The target was a bacterial DUF6922 domain-containing protein.

Target sequence: MSAKLPLDLKRYFWDVDFKDLDLRTDAYFILKRIIDRGNTPALKWALSQYSADQIKELVLNSRDLSRKTANFWTKLFALDPKQVPCLVKPYSRIPFGVSPN

Starting binder sequence: NFFLSKLLNMSPEEKFRNGEIFSGVDKELQKKYGNELKEVKKKDLSEEERKKKVKKIIKKFLKDLGIDDEDFLEFFAELIYEAIKDRI

Folding the sequences together gives this model.
Amino acid sequence: MSAKLPLDLKRYFWDVDFKDLDLRTDAYFILKRIIDRGNTPALKWALSQYSADQIKELVLNSRDLSRKTANFWTKLFALDPKQVPCLVKPYSRIPFGVSPN
Amino acid sequence: NFFLSKLLNMSPEEKFRNGEIFSGVDKELQKKYGNELKEVKKKDLSEEERKKKVKKIIKKFLKDLGIDDEDFLEFFAELIYEAIKDRI
Repeated sequence: MSAKLPLDLKRYFWDVDFKDLDLRTDAYFILKRIIDRGNTPALKWALSQYSADQIKELVLNSRDLSRKTANFWTKLFALDPKQVPCLVKPYSRIPFGVSPN
Repeated sequence: NFFLSKLLNMSPEEKFRNGEIFSGVDKELQKKYGNELKEVKKKDLSEEERKKKVKKIIKKFLKDLGIDDEDFLEFFAELIYEAIKDRI
């Protein structure tokens, strides 16, 4: 009972071995990539596979979504943008000139 | 309770389509477009005509959010309509 992605999604996963992706163990990675970069058919597939609660969790916790993607789902779900990491100022950065490099 | 039992057995996709997770969208839609929605409800329209008019209003809301791709607009307008149709 292999949980594998449809082949037409391969183009969104250029940086990994596509055949090794697993719908269950890689759920967050797959969902994040599709909602950020996928076209409408890819998104329809993701919504048939994953829940809206998983998207909410992703939006509330991820720092890796584009601001456009994060803003869209934040407004669609009426989330508090101050609780969405991709919509607040970056987390602490090493101040200019502090890095030992 | 039959309705409760049916709800508890619903797949994630069915829950998404039934609007449990669009409650915030309904509030925002009513704030900006509530009067337009009421006017559509008052008209003597077929169900298909009503659906088309309400989906146009939902698409205006989605465009306010920055969506201009027609495939995305049609997909989300259909999804939101199915989620709120019993309230309008």

All structures and binding effects here were computed rather than measured, and they may be mistaken.

The first mutant combined P12K, D71Y and F72D. In the binder, P12 had made no lasting contact, D71 had rested on the target's T40, and F72 on its N39 and T40. The mutant ranked worse than its parent, the starting design. The model could not place it reliably, perhaps because a charge had replaced an interface ring, though any of the swaps could have contributed.

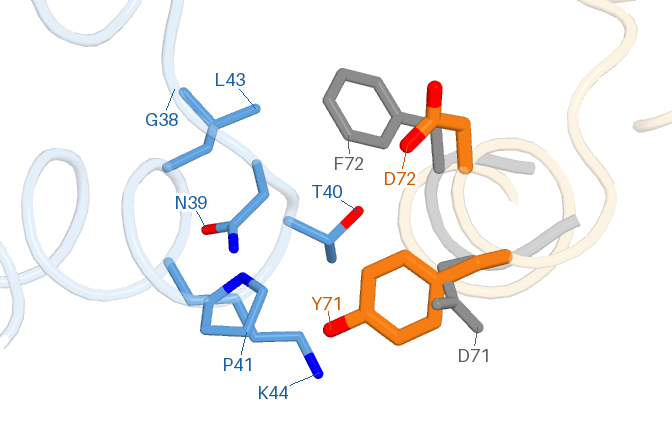
F72D and D71Y are laid onto the parent's pose near the target's N39 and T40, with old side chains gray, new ones orange and target residues blue. Throughout, dashed lines are the polar contacts of just the one model drawn; only those that persist from model to model count as bonds in the text.

F22Y added a hydroxyl to a binder ring that had leaned on the target's L76. By the model, binding became less likely. The binder shifted, and both Y22 and its F76 lost hold of that leucine. The polar hydroxyl probably suited this greasy spot poorly.

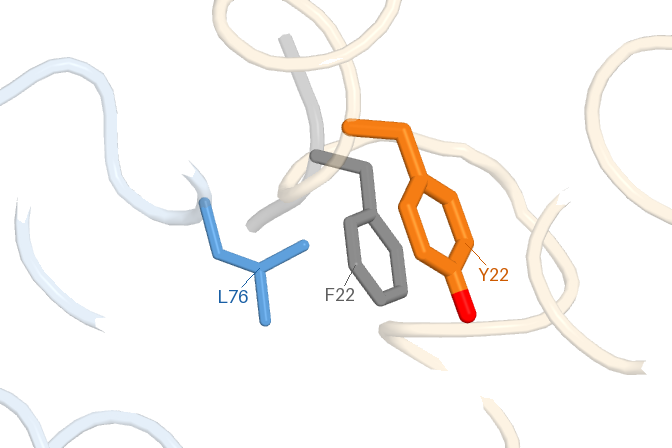
F22Y is shown with the target's L76.

F76V shortened a side chain on the binder's fourth helix that had touched the target's L43, F72, W73 and L76. This mutant ranked far worse and had no dependable pose. Valine, short and branched near the backbone, may have fallen short of that hydrophobic patch while also weakening the helix.

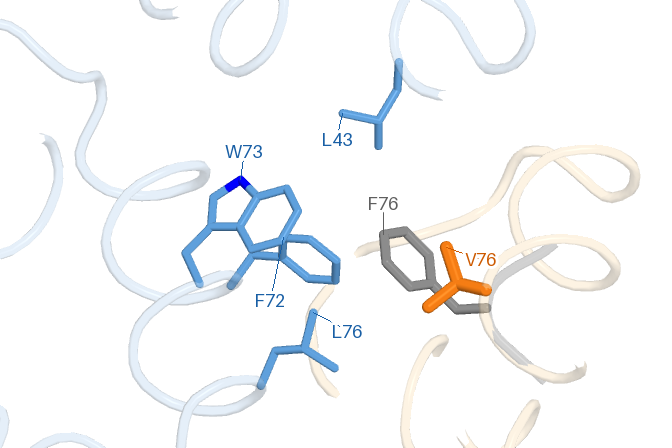
F76V is shown with the target's L43, F72, W73 and L76.

P12E, V25S and I80N came next. The binder's P12 had lacked a steady partner, while V25 and I80 had both met the target's L76. The model judged binding much less likely. No convincing complex emerged, plausibly because the leucine's nonpolar neighbors had turned polar.

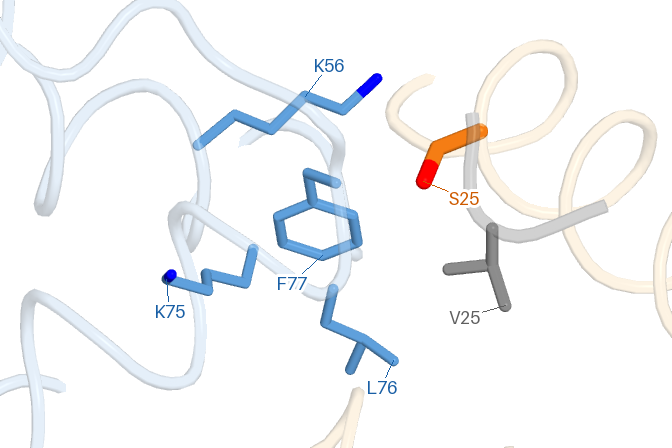
V25S is laid onto the parent's pose near the target's K75, L76 and F77.

Another mutant carried I21V, L65E and D69V. The binder's I21 had sat against the target's A52 and F77, L65 had lain along its K75, and D69 had grazed its T40. The result ranked worse. Its placement was uncertain, so contacts could not show which swap mattered.

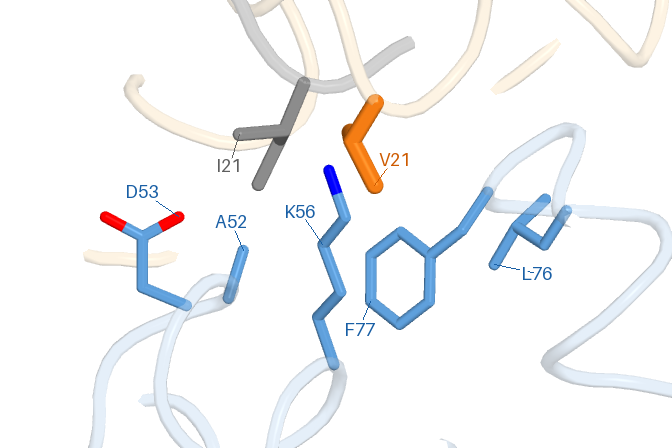
I21V is shown with the target's A52 and F77.

F16Y, D71R and F72R replaced binder residues that had touched, respectively, the target's L47 and A52, its T40, and its N39 and T40. The ranking was far worse, and the model found no reliable arrangement. As with F72D, a charge had displaced the ring, suggesting that either sign was unwelcome, although neither swap was tested alone.

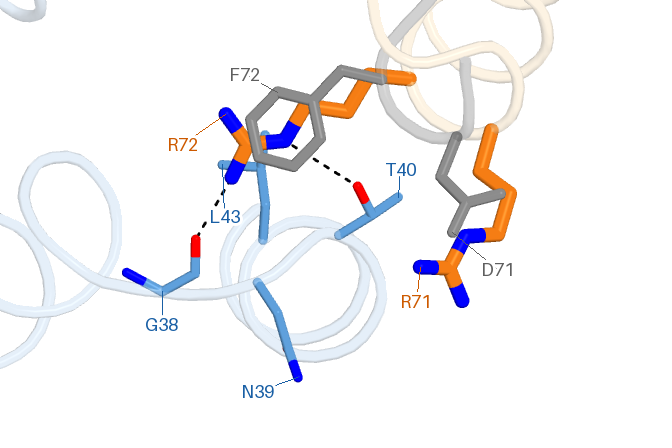
F72R and D71R are shown with the target's N39, T40 and L43.

G24D, L65F and F75Y were tried together. The binder's G24 had brushed the target's A78, L65 had met its K75, and F75 had stretched across its T40, L43, K44 and L47. By the model, this mutant was far less likely to bind. Its pose was unresolved, and one possible cause was a hydroxyl forced into F75's largely nonpolar seat.

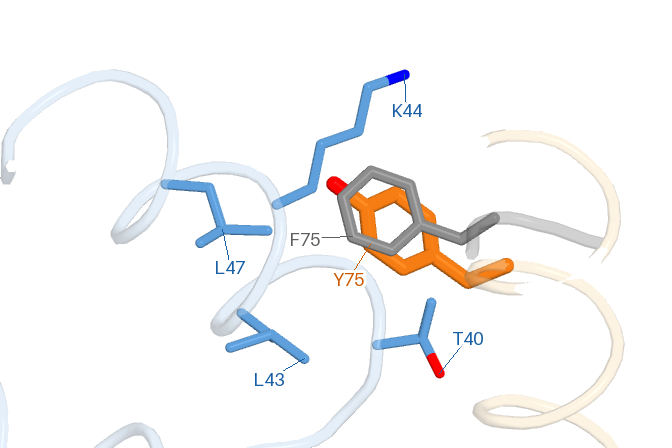
F75Y is shown with the target's T40, L43, K44 and L47.

V25I, F76W and L79Y each added bulk. The binder's V25 had touched the target's L76, F76 had covered the patch around its W73, and L79 had held no steady contact. The mutant ranked worse. I25 and W76 kept the old partners and Y79 gained none, but the binder moved. Crowding was conceivable, though the contacts did not explain the decline.

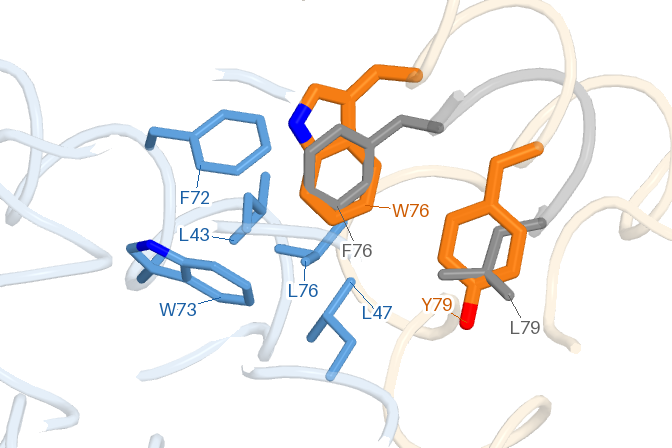
F76W and L79Y are shown with the target's L43, L47, F72, W73 and L76.

I21F, D71Q and F72P altered the binder's contacts with the target's A52 and F77, through I21, and with the region around its T40, through D71 and F72. Predicted binding became much less likely, with no trustworthy pose. Proline, which lacks a backbone hydrogen-bond donor, may have distorted the fourth helix, or the new ring at 21 may have been too large.

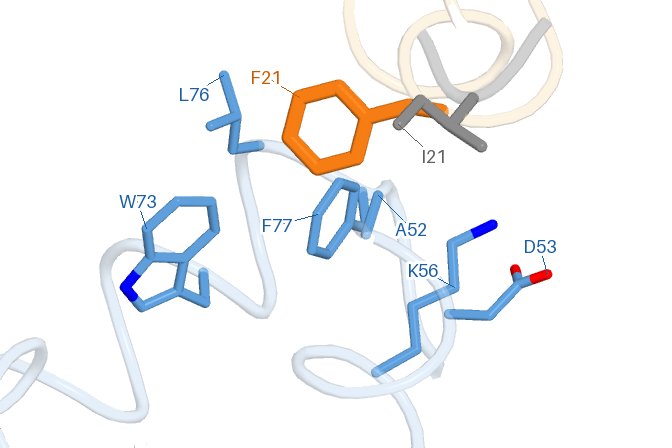
I21F is laid onto the parent's pose near the target's A52 and F77.

D69S, F75Y and I80L followed. The binder's D69 had skimmed the target's T40, F75 had spanned the helix from its T40 to L47, and I80 had met its L76. This mutant ranked far worse and could not be positioned with confidence. Seeing F75Y fare badly with different companions strengthened the suspicion against that hydroxyl without proving it.

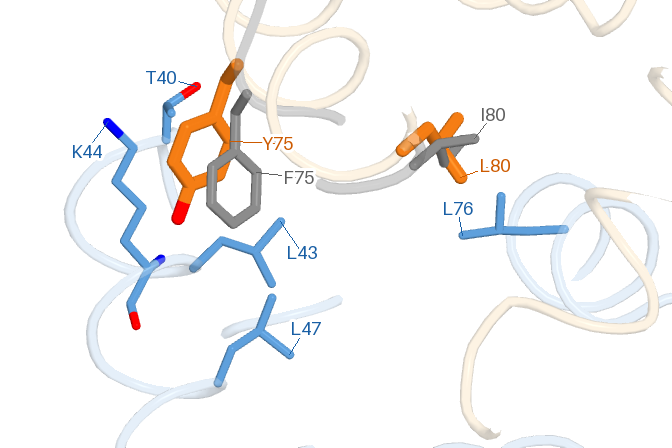
F75Y and I80L are laid onto the parent's pose near the target's L43, K44, L47 and L76.

E13I replaced a binder glutamate that had rested on the target's S48. The ranking was essentially unchanged, and the parent was retained. I13 made no lasting contact, while the binder's P12 picked up the target's L47. The glutamate's contact had apparently been dispensable.

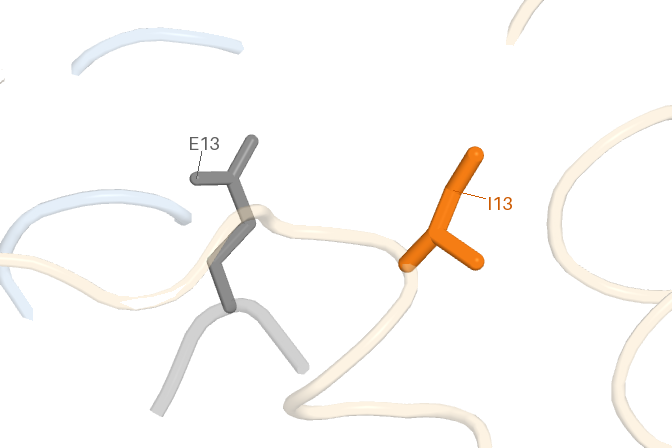
E13I is shown with the old binder laid onto the new pose and no target residue near enough to draw.

The next swaps were E28S, I67A and F76M. The binder's E28 had lacked a steady partner, I67 had touched the target's F72, and F76 had met its L43, F72, W73 and L76. This mutant ranked far better and became the parent.

In a shifted pose, S28 grazed the target's A78, A67 still met its F72, and M76 packed only against its W73. The binder's L65 gained the target's L76, while its F22 lost that leucine and its F72 lost the target's T40. Methionine, longer than valine and more pliable than a ring, may have let the binder settle, but no swap could be credited individually.

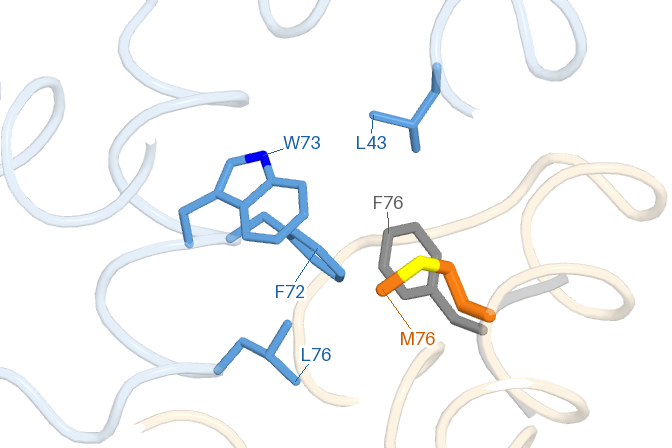
F76M is shown with the target's L43, F72, W73 and L76.

M10F, N18I and I21G were made on this new parent. The binder's M10 had made no steady contact, N18 had skimmed the target's A52, and I21 had packed against its A52 and F77. Binding became more likely by the model, and all three swaps were carried forward.

F10 now lay on the target's K44 and S48, and I18 on its L47, while G21 only brushed its A52, K56 and F77. The binder moved, bringing its F22 against the target's W73, L76 and F77. Removing the side chain at 21 may have made room for that ring, though the added hydrophobic contacts could equally have helped.

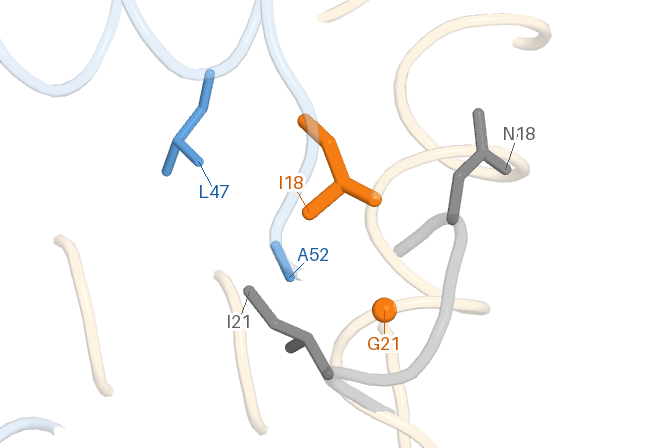
I21G and N18I are shown near the target's L47 and A52, with the old binder laid onto the new pose.

F10Y added a hydroxyl to the binder ring lying on the target's K44 and S48. The mutant ranked better and took over as parent. Y10 preserved that packing and formed a hydrogen bond to the backbone of the target's K44. Unlike the hydroxyl at 22, this one found a polar partner, which likely explained the gain.

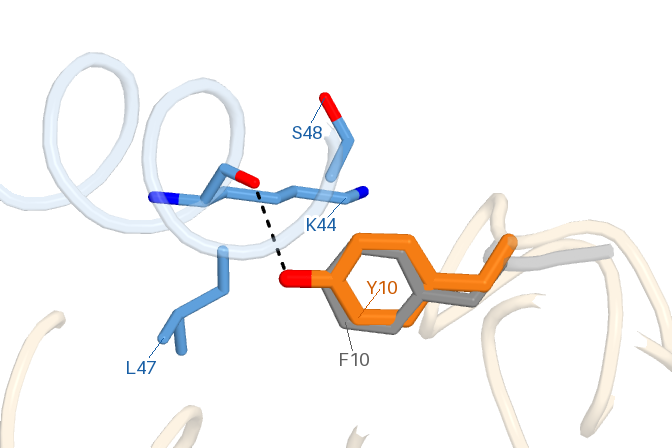
F10Y is shown with the target's K44, L47 and S48.

L7T, L62V and L79Y replaced binder leucines that had, respectively, grazed the target's K44, packed on its F72 and brushed its L47. The model made binding far less likely. T7 had no steady contact, V62 kept its partner, Y79 pressed on the target's L47, and the binder's V25 gained the target's F77. However, the pose shifted and the binder's Y10 lost both its hydrogen bond and its packing, a loss that probably outweighed the new contacts.

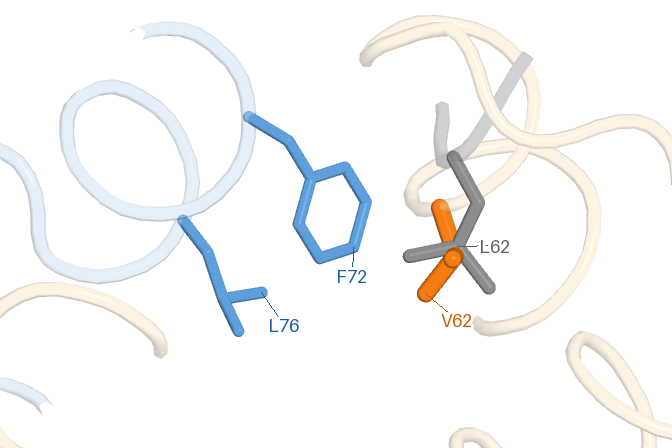
L62V is shown with the target's F72 and L76.

Y10E exchanged the binder tyrosine, which had packed on the target's K44 and S48 and bonded to the K44 backbone, for glutamate. It ranked worse. E10 held no steady contact despite the nearby lysine. The binder's F72 gained the target's W73, but its R17 lost hydrogen bonds to the backbone of the target's L47, S48 and Y50. The ring had seemingly helped steady this whole edge.

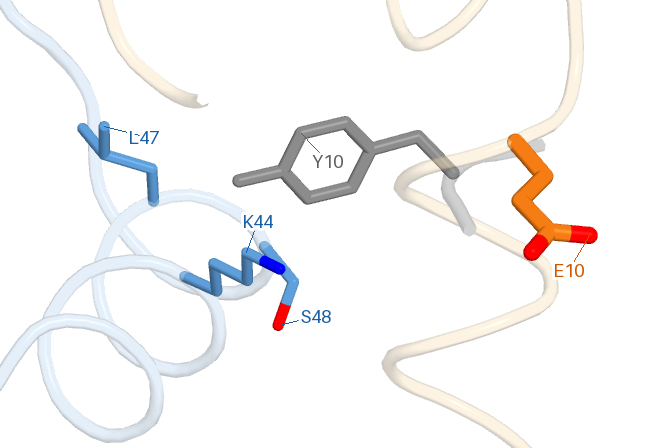
Y10E is shown with the target's K44, L47 and S48.

The best design was therefore the F10Y mutant, carrying M10Y, N18I, I21G, E28S, I67A and F76M relative to the start. It ranked far better than the starting design, and its interface was predicted with confidence.

Final binder sequence: NFFLSKLLNYSPEEKFRIGEGFSGVDKSLQKKYGNELKEVKKKDLSEEERKKKVKKIIKKFLKDLGADDEDFLEFMAELIYEAIKDRI

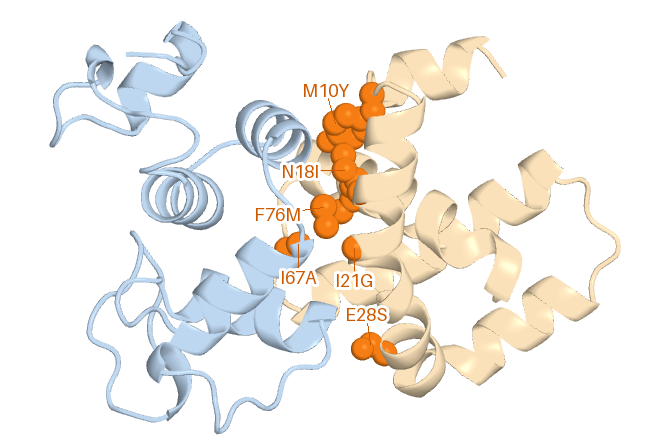
The final complex shows the target in pale blue and the binder in pale orange, with side chains that differ from the start as orange spheres.

The predictions favored a hydrophobic core over two target helices. The binder's I18, F72 and F75 covered the helix bearing the target's L43 and L47. Its F22, V25, L62, L65 and M76, with the loop residue A67, covered the helix running through the target's F72, W73, L76 and F77. Small residues at binder positions 21 and 67 and flexible methionine at 76 accompanied gains, though always alongside other swaps.

At the rim, the model favored polar groups with definite partners. The binder's Y10 combined ring packing with a bond to the target's K44 backbone, R17 bonded to the target's backbone around S48, and D68 formed a salt bridge with the target's K68.

Single swaps argued against tyrosine at binder position 22, valine at 76 and glutamate at 10. Combined swaps suggested, less firmly, avoiding charge or proline at 72, tyrosine at 75 or 79, and polar side chains facing the target's L76.